Scientist: The target is a DUF3577 domain-containing protein from a Betaproteobacteria bacterium: MSNAANNTSGYFDLHVEGLGYLNRIRRVTPRKGSEFLACTIEALRGATDDVEKSRFDVRISGEVAKAAVLALESAVMVDKKSVLIGFKLGDIFAEHFVLEKGDRKGEVACVIKGRLLQVKWAKVDGSSFEIPLIEKPAKTGTNG

The starting design is an 82-residue minibinder: GYSRYARYYRNSPAQREFVRELAAAAEANGGLTRDQFMEVAMNSPAFSEFARAIFEAFREEDDDAFDQYYENYDRDYDRDRQ

Backbone model:
């Protein structure tokens, strides 16, 4: 919202929305820059009688989305439960790589990357999971 | 034909019930917007069971290829938008 009002440093905001399984929650320490939280999402694609998969590898963007993913982390990573989320992604792009070891060495594989902007809802093993609220910064004065 | 995942859920009672719920909601609303579809899905026990079958199908896939990618991804992450 606030970034949409600032045209001098805005983004074009390519967004994707859908539902999918939350996996591979991990902390990434890049060679330069600060640690960040990342995950994969295996999204349901196509018709309800002919489901396909699209895999996304995304950086968690913003404190609200980060809190949601952290609240689900043990369900995904420790308990190995099915975690289905309604999501909003941004700034997706395709990347390919060549496998460097194993039985499939030399094969080209593909990944779609981007940012996880929002977890709209979650189900853990089919039961609704309440996303923890991050209290928005309180307005305590005129400087807002 | 159908995707390799179809054998896990196609013609299941859960899938049929979810489709029935979608049809009922569409009739009640004169169609379904994307948000209405998602609300039905979010609140449906039948969808939850249907989705669990899809989860099992997805988990059957071998992820070893992507382990190599994720090991390298951390070093090259600056390709993502800042």
């Amino acid at each position: 919202m606030s970034n949409a009002a600032n045209n001098t440093s805005g983004y074009f905001d390519l967004h994707v929305e859908g539902l999918g399984y939350l996996n591979r929650i991990r902390r990434v320490t890049p060679r330069k820059g600060s640690e960040f939280l990342a995950c994969t999402i295996e999204a349901l694609r196509g018709a309800t009688d002919d489901v396909e998969k699209s895999r996304f590898d995304v950086r968690i963007s913003g404190e609200v989305a980060k809190a949601a993913v952290l609240a689900l982390e043990s369900a995904v990573m420790v308990d190995k439960k099915s975690v289905l989320i309604g999501f909003k992604l941004g700034d997706i792009f395709a990347e390919h790589f060549v496998l460097e070891k194993g039985d499939r060495k030399g094969e080209v594989a593909c990944v779609i990357k981007g940012r996880l902007l929002q977890v709209k809802w979650a189900k853990v093993d089919g039961s609704s999971f309440e996303i923890p609220l991050i209290e928005k910064p309180a307005k305590t004065g005129t400087n807002g | 034909g159908y995707s390799r995942y179809a054998r896990y859920y196609r013609n299941s009672p859960a899938q049929r019930e979810f489709v029935r719920e979608l049809a009922a909601a569409a009739e009640a609303n004169g169609g379904l917007t994307r948000d209405q579809f998602m609300e039905v899905a979010m609140n449906s026990p039948a969808f939850s069971e249907f989705a669990r079958a899809i989860f099992e199908a997805f988990r059957e896939e071998d992820d070893d290829a992507f382990d190599q990618y994720y090991e390298n991804y951390d070093r090259d992450y600056d390709r993502d938008r800042q």

How does it sit?

Colleague: Mostly along the target's strands. Binder helices 2 and 3 cover target Leu19, Tyr21, Leu44 and Trp121, helix 4 meets a charged stretch around target Arg24, Arg55 and Lys113, and the N-terminal loop follows target residues 49 to 53. All structures and binding effects here are computed, not measured.

Scientist: Round one makes the binder replacements Arg4Lys + Glu71Ser. Arg4 has no lasting contact, while Glu71 forms a salt bridge with target Lys101.

Colleague: Predicted affinity is about the same. Neither new residue holds on to the target, so that bridge seems dispensable. The starting design remains the working design.

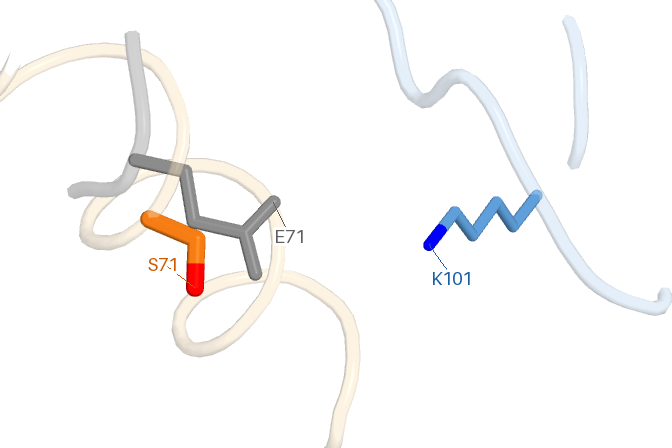
Glu71Ser near target Lys101, with the old side chain gray, the new one orange and target residues blue. These views use one predicted model apiece and draw its polar contacts as dashes; the discussion ignores those that don't recur across predictions.

Scientist: What about Phe66Glu + Tyr77Trp? Phe66 rests against target Arg55, Cys110 and Val111, and Tyr77 against target Val28 and Phe36.

Colleague: The pair is predicted to stabilize the complex, and it enters the working design. Glu66 forms a salt bridge with target Arg55, despite lying near negative Glu42. Trp77 keeps the tyrosine's partners and adds target Asp57, Val58, Arg59 and Lys113. The larger ring probably covers this surface better, though either replacement could contribute.

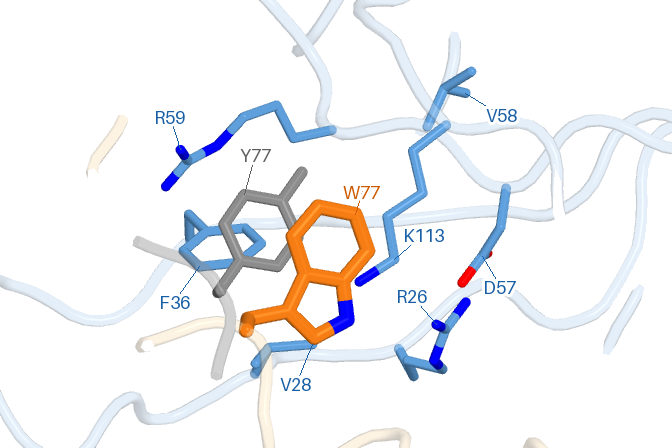
Tyr77Trp among target Val28, Phe36, Asp57, Val58, Arg59 and Lys113.

Scientist: Next is Asp64Glu + Asp80Pro. Asp64 grazes target Lys101, and Asp80 sits near the like-charged target Glu95.

Colleague: The modelled interaction is essentially unchanged, so neither is kept. Glu64 only skims target residues 101 to 104, and Pro80 makes no stable contact. Removing the repulsion brings no evident benefit.

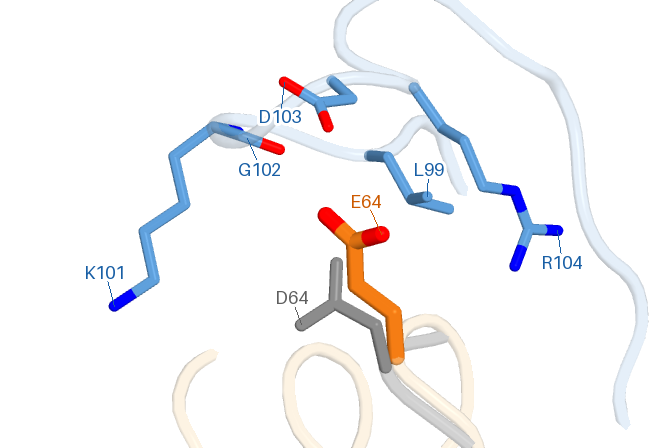
Asp64Glu beside target Lys101, Gly102, Asp103 and Arg104.

Scientist: And Tyr2Phe + Asp67Glu? Tyr2 brushes target Asp50, and Asp67 pairs with target Arg24.

Colleague: Predicted affinity is much lower, and both are dropped. Glu67 keeps the salt bridge, but Phe2 leaves the target, and binder Ser3 loses its hydrogen bonds to target Asp50 and Val51. A loosened N-terminal loop may be the cost, though the edits are too subtle to explain it clearly.

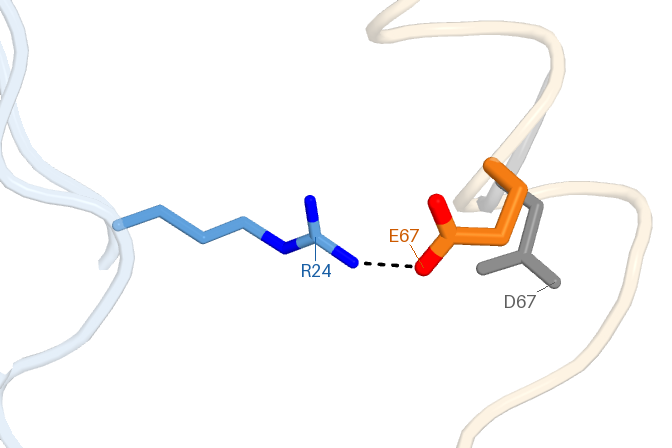
Asp67Glu next to target Arg24.

Scientist: Then Phe18Met + Ala41Gly. Phe18 lightly touches target Thr48, and Ala41's backbone hydrogen-bonds to target Lys123.

Colleague: This is predicted to weaken binding, so the working design stays. Met18 settles against target Thr48, but both Gly41 and binder Ser48 lose their bonds to target Lys123. Glycine's flexibility may unsettle helix 2.

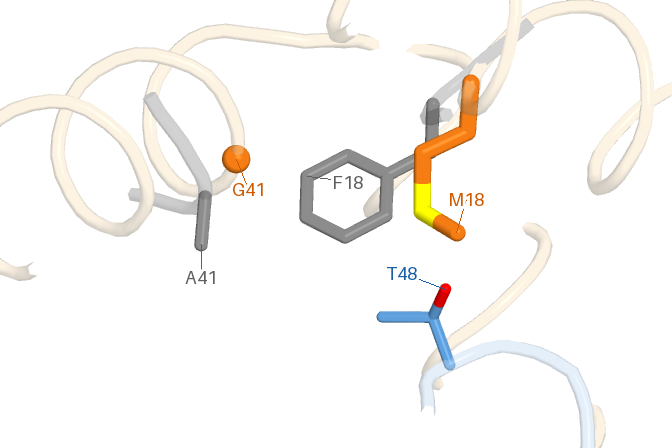
Phe18Met + Ala41Gly, with target Thr48.

Scientist: How about Arg52Asn + Phe58Arg? Arg52 has a salt bridge to target Asp125, and Phe58 lies against target Tyr21, Glu42 and Lys53.

Colleague: They are predicted to destabilize the complex severely and are discarded. Asn52 hydrogen-bonds to target Tyr21 and Ser82. Arg58 pairs with target Glu42 but leaves Tyr21, and binder Glu61 loses its bridge to target Lys53. The new polar bonds probably cannot make up for the lost aromatic packing.

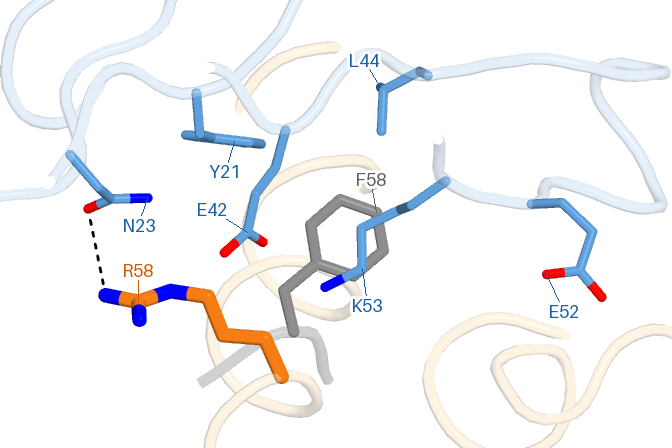
Phe58Arg among target Tyr21, Glu42, Leu44 and Lys53.

Scientist: Now Arg34Thr + Ser48Asp. In the working design, Arg34 only grazes target Glu17, while Ser48 hydrogen-bonds to target Lys123 and the Gly126 backbone.

Colleague: The modelled interaction gets stronger, and both are carried forward. Thr34 fits against target Glu17, and Asp48 forms a salt bridge with target Lys123. Making the binder more negative plausibly suits this lysine-bearing patch, but the two contributions can't be separated.

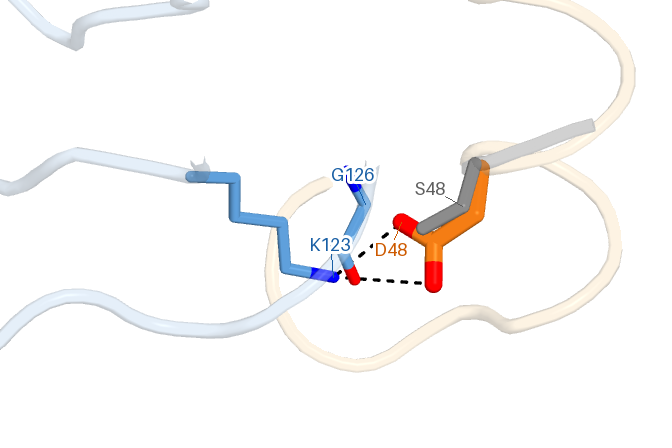
Ser48Asp with target Lys123 and Gly126.

Scientist: What of Met38Glu + Arg81Ser? Met38 contacts target Gly18, Gly86, Lys120 and Trp121, and Arg81 leans on target Phe93.

Colleague: Predicted affinity hardly moves, so neither is adopted. Glu38 pairs with target Lys120 and hydrogen-bonds to Trp121, while Ser81 loses contact. The polar gains may simply balance the lost packing.

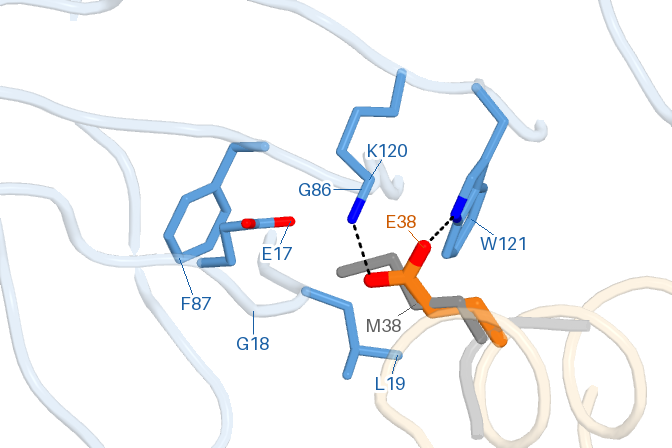
Met38Glu near target Gly18, Gly86, Lys120 and Trp121.

Scientist: Consider Ala51Ser + Phe55Ala. Ala51's backbone bonds to target Tyr21, and Phe55 rests on target Tyr21 and Ser82.

Colleague: The complex is predicted to be about as stable, and the working design stands. Ser51 keeps the backbone bond, and Ala55 still reaches target Tyr21. A ring at position 55 appears unnecessary.

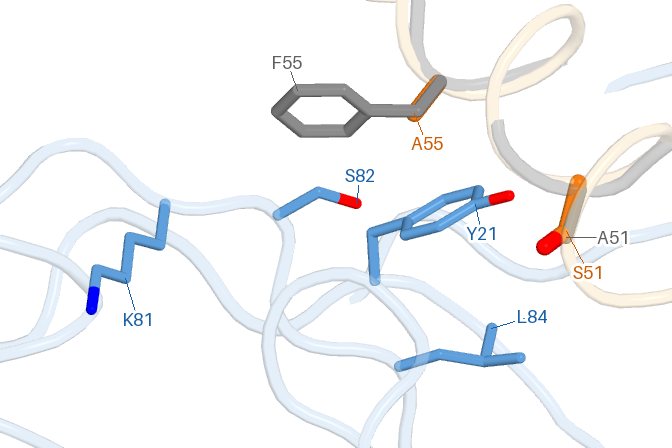
Phe55Ala + Ala51Ser beside target Tyr21 and Ser82.

Scientist: And Phe58Trp + Asn72Arg? Phe58 now sits among target Tyr21, Glu42, Leu44 and Lys53, and Asn72 skims target Glu100.

Colleague: Predicted affinity is lower, so both are set aside. Arg72 gains a salt bridge to target Glu100, and Trp58 extends to target Ala43, Val51 and Glu52. However, binder Ser3 and Tyr5 lose contacts with target residues 50 to 52. The bulkier ring may displace the N-terminal loop.

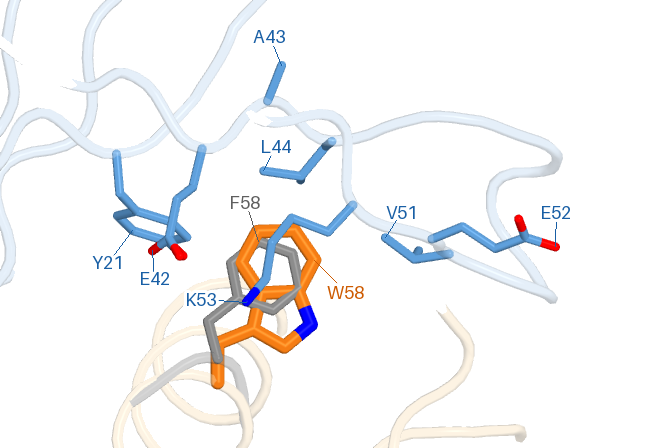
Phe58Trp among target Tyr21, Glu42, Leu44, Val51, Glu52 and Lys53.

Scientist: Next come Tyr9Ile + Phe50Glu. Both old rings touch target Val51, and Tyr9 also hydrogen-bonds to its backbone.

Colleague: The modelled interaction gets far weaker, and neither stays. Ile9 lies against target Asp50, Glu50 of the binder makes no lasting contact, and the N-terminal loop rearranges, trading Ser3's bonds for contacts through binder Arg7 and Tyr8. Stripping the aromatic cover from target Val51 is a likely cause.

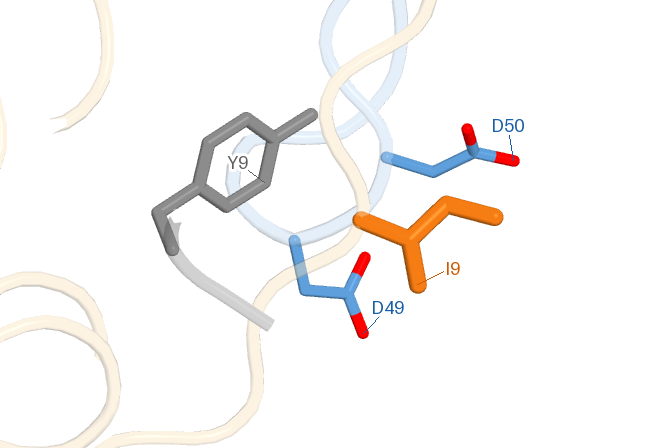
Tyr9Ile near target Asp49 and Asp50, with the old binder laid onto the new pose.

Scientist: What about Tyr2Trp + Glu66Asp? Tyr2 brushes target Asp50, and Glu66 pairs with target Arg55.

Colleague: There is no real change in predicted affinity, so we keep the working design. Trp2 lies against target Asp49 and Asp50, while the shorter Asp66 loses the salt bridge. Either these effects cancel or that bridge matters little.

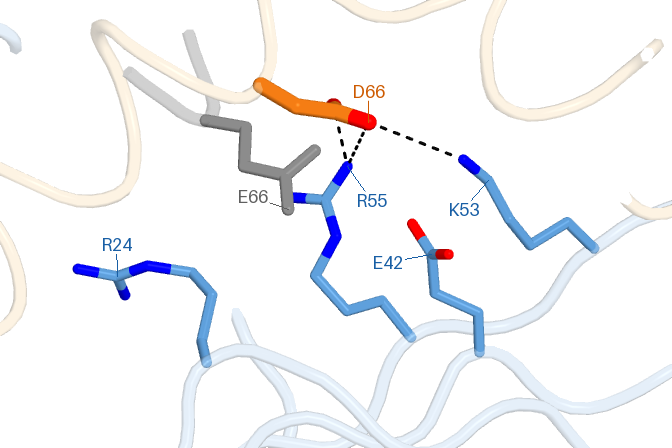
Glu66Asp near target Arg24, Glu42, Lys53 and Arg55.

Scientist: Then Phe55Leu + Arg79Ile. Phe55 contacts target Tyr21 and Ser82, and Arg79 just reaches target Glu95 and His96.

Colleague: The combination is predicted to destabilize the complex and is not kept. Leu55 retains both partners, while Ile79 moves to target Pro30 and Phe36, and binder Leu22 and Phe37 come off target Thr48. Since alanine is tolerated at 55, Ile79 is the likelier cause, though that is unproven.

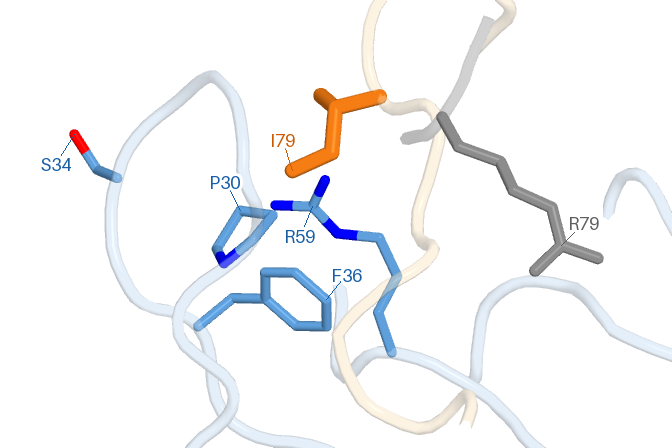
Arg79Ile near target Pro30 and Phe36, with the old binder superposed on the new pose.

Scientist: How does Phe58Trp + Gln68Lys fare? Phe58 occupies its site by target Tyr21. Gln68 lies along target Leu99 and bonds to the backbone of target Glu100 and Lys101.

Colleague: It is predicted to weaken binding, so it is dropped. Lys68 gives up those bonds and only grazes the like-charged target Lys101. Trp58 again spreads to target Val51 and Glu52, and the same N-terminal contacts vanish, which supports the crowding idea.

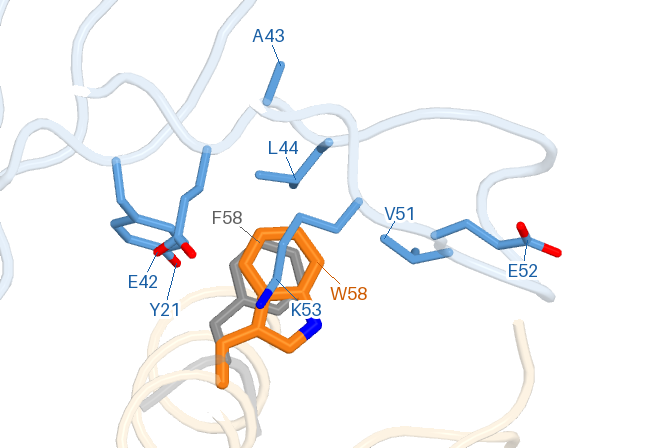
Phe58Trp with target Tyr21, Ala43, Leu44, Val51, Glu52 and Lys53.

Scientist: And Asp48Ser + Trp77Phe? Asp48 pairs with target Lys123, and Trp77 spans target Phe36, Asp57, Val58, Arg59 and Lys113.

Colleague: The modelled interaction gets weaker, and the working design holds. Ser48 returns to hydrogen bonds with target Lys123 and Gly126, and Phe77 retains only target Phe36. That fits a benefit from the charge, the larger ring or both.

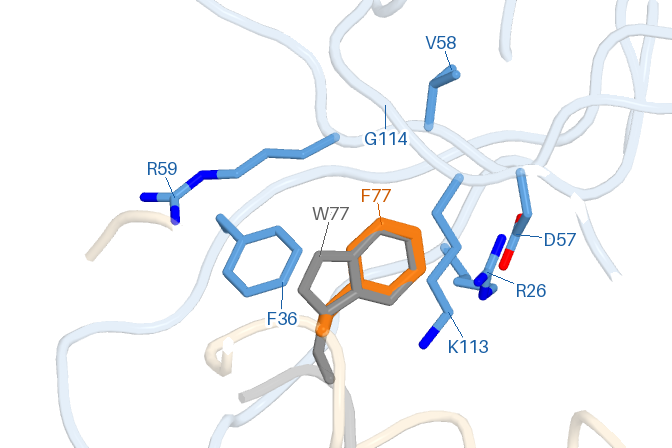
Trp77Phe among target Phe36, Asp57, Val58, Arg59 and Lys113.

Scientist: What about Arg52Glu + Phe58Ile? Arg52 now just brushes target Tyr21 and Asp125, while Phe58 touches target Tyr21, Glu42, Leu44 and Lys53.

Colleague: Predicted affinity is lower, so neither is retained. Glu52 of the binder only skims target Tyr21, and Ile58 misses target Leu44. Isoleucine may underfill a site that tryptophan overfills.

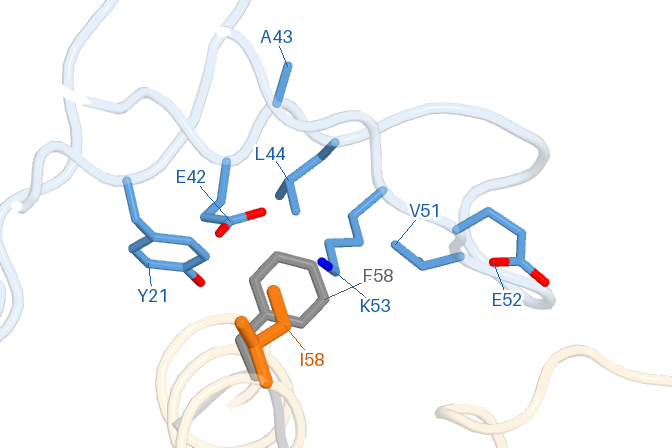
Phe58Ile among target Tyr21, Glu42, Leu44 and Lys53.

Scientist: Which design is best overall?

Colleague: The one carrying Arg34Thr + Ser48Asp + Phe66Glu + Tyr77Trp. Its interface is confidently modelled, and its predicted affinity is much higher than at the start.

Its sequence is: GYSRYARYYRNSPAQREFVRELAAAAEANGGLTTDQFMEVAMNSPAFDEFARAIFEAFREEDDDAEDQYYENYDRDWDRDRQ

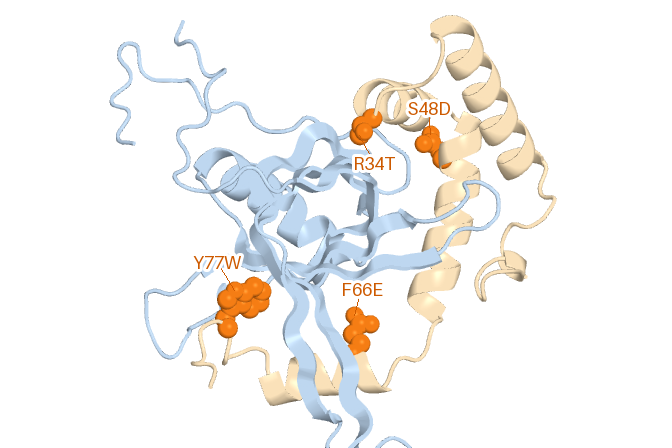
The final complex, with the target pale blue, the binder pale orange and side chains that differ from the start as orange spheres.

Scientist: So what does this target want from a binder?

Colleague: Every replacement comes with a partner, so single positions remain inferences. The predictions favor tryptophan at binder position 77, spanning target Phe36 and Arg59, and aspartate at 48, facing target Lys123. Phenylalanine at 58 seems the best fit between target Tyr21 and Leu44. They also favor keeping binder Tyr9 and Phe50 over target Val51, Ser3 bonded to target Asp50 and Val51, and Gln68 bonded to the target's Glu100 and Lys101 backbone. Thr34 and Glu66 belong to the best design, but their own value is less clear, and positions 38, 55 and 71 look tolerant.

The predictions argue against loosening the N-terminal loop, putting glycine at 41, or swapping the rings at 50 and 58 for charged side chains. An extra salt bridge does not by itself raise predicted affinity, especially when it costs aromatic packing.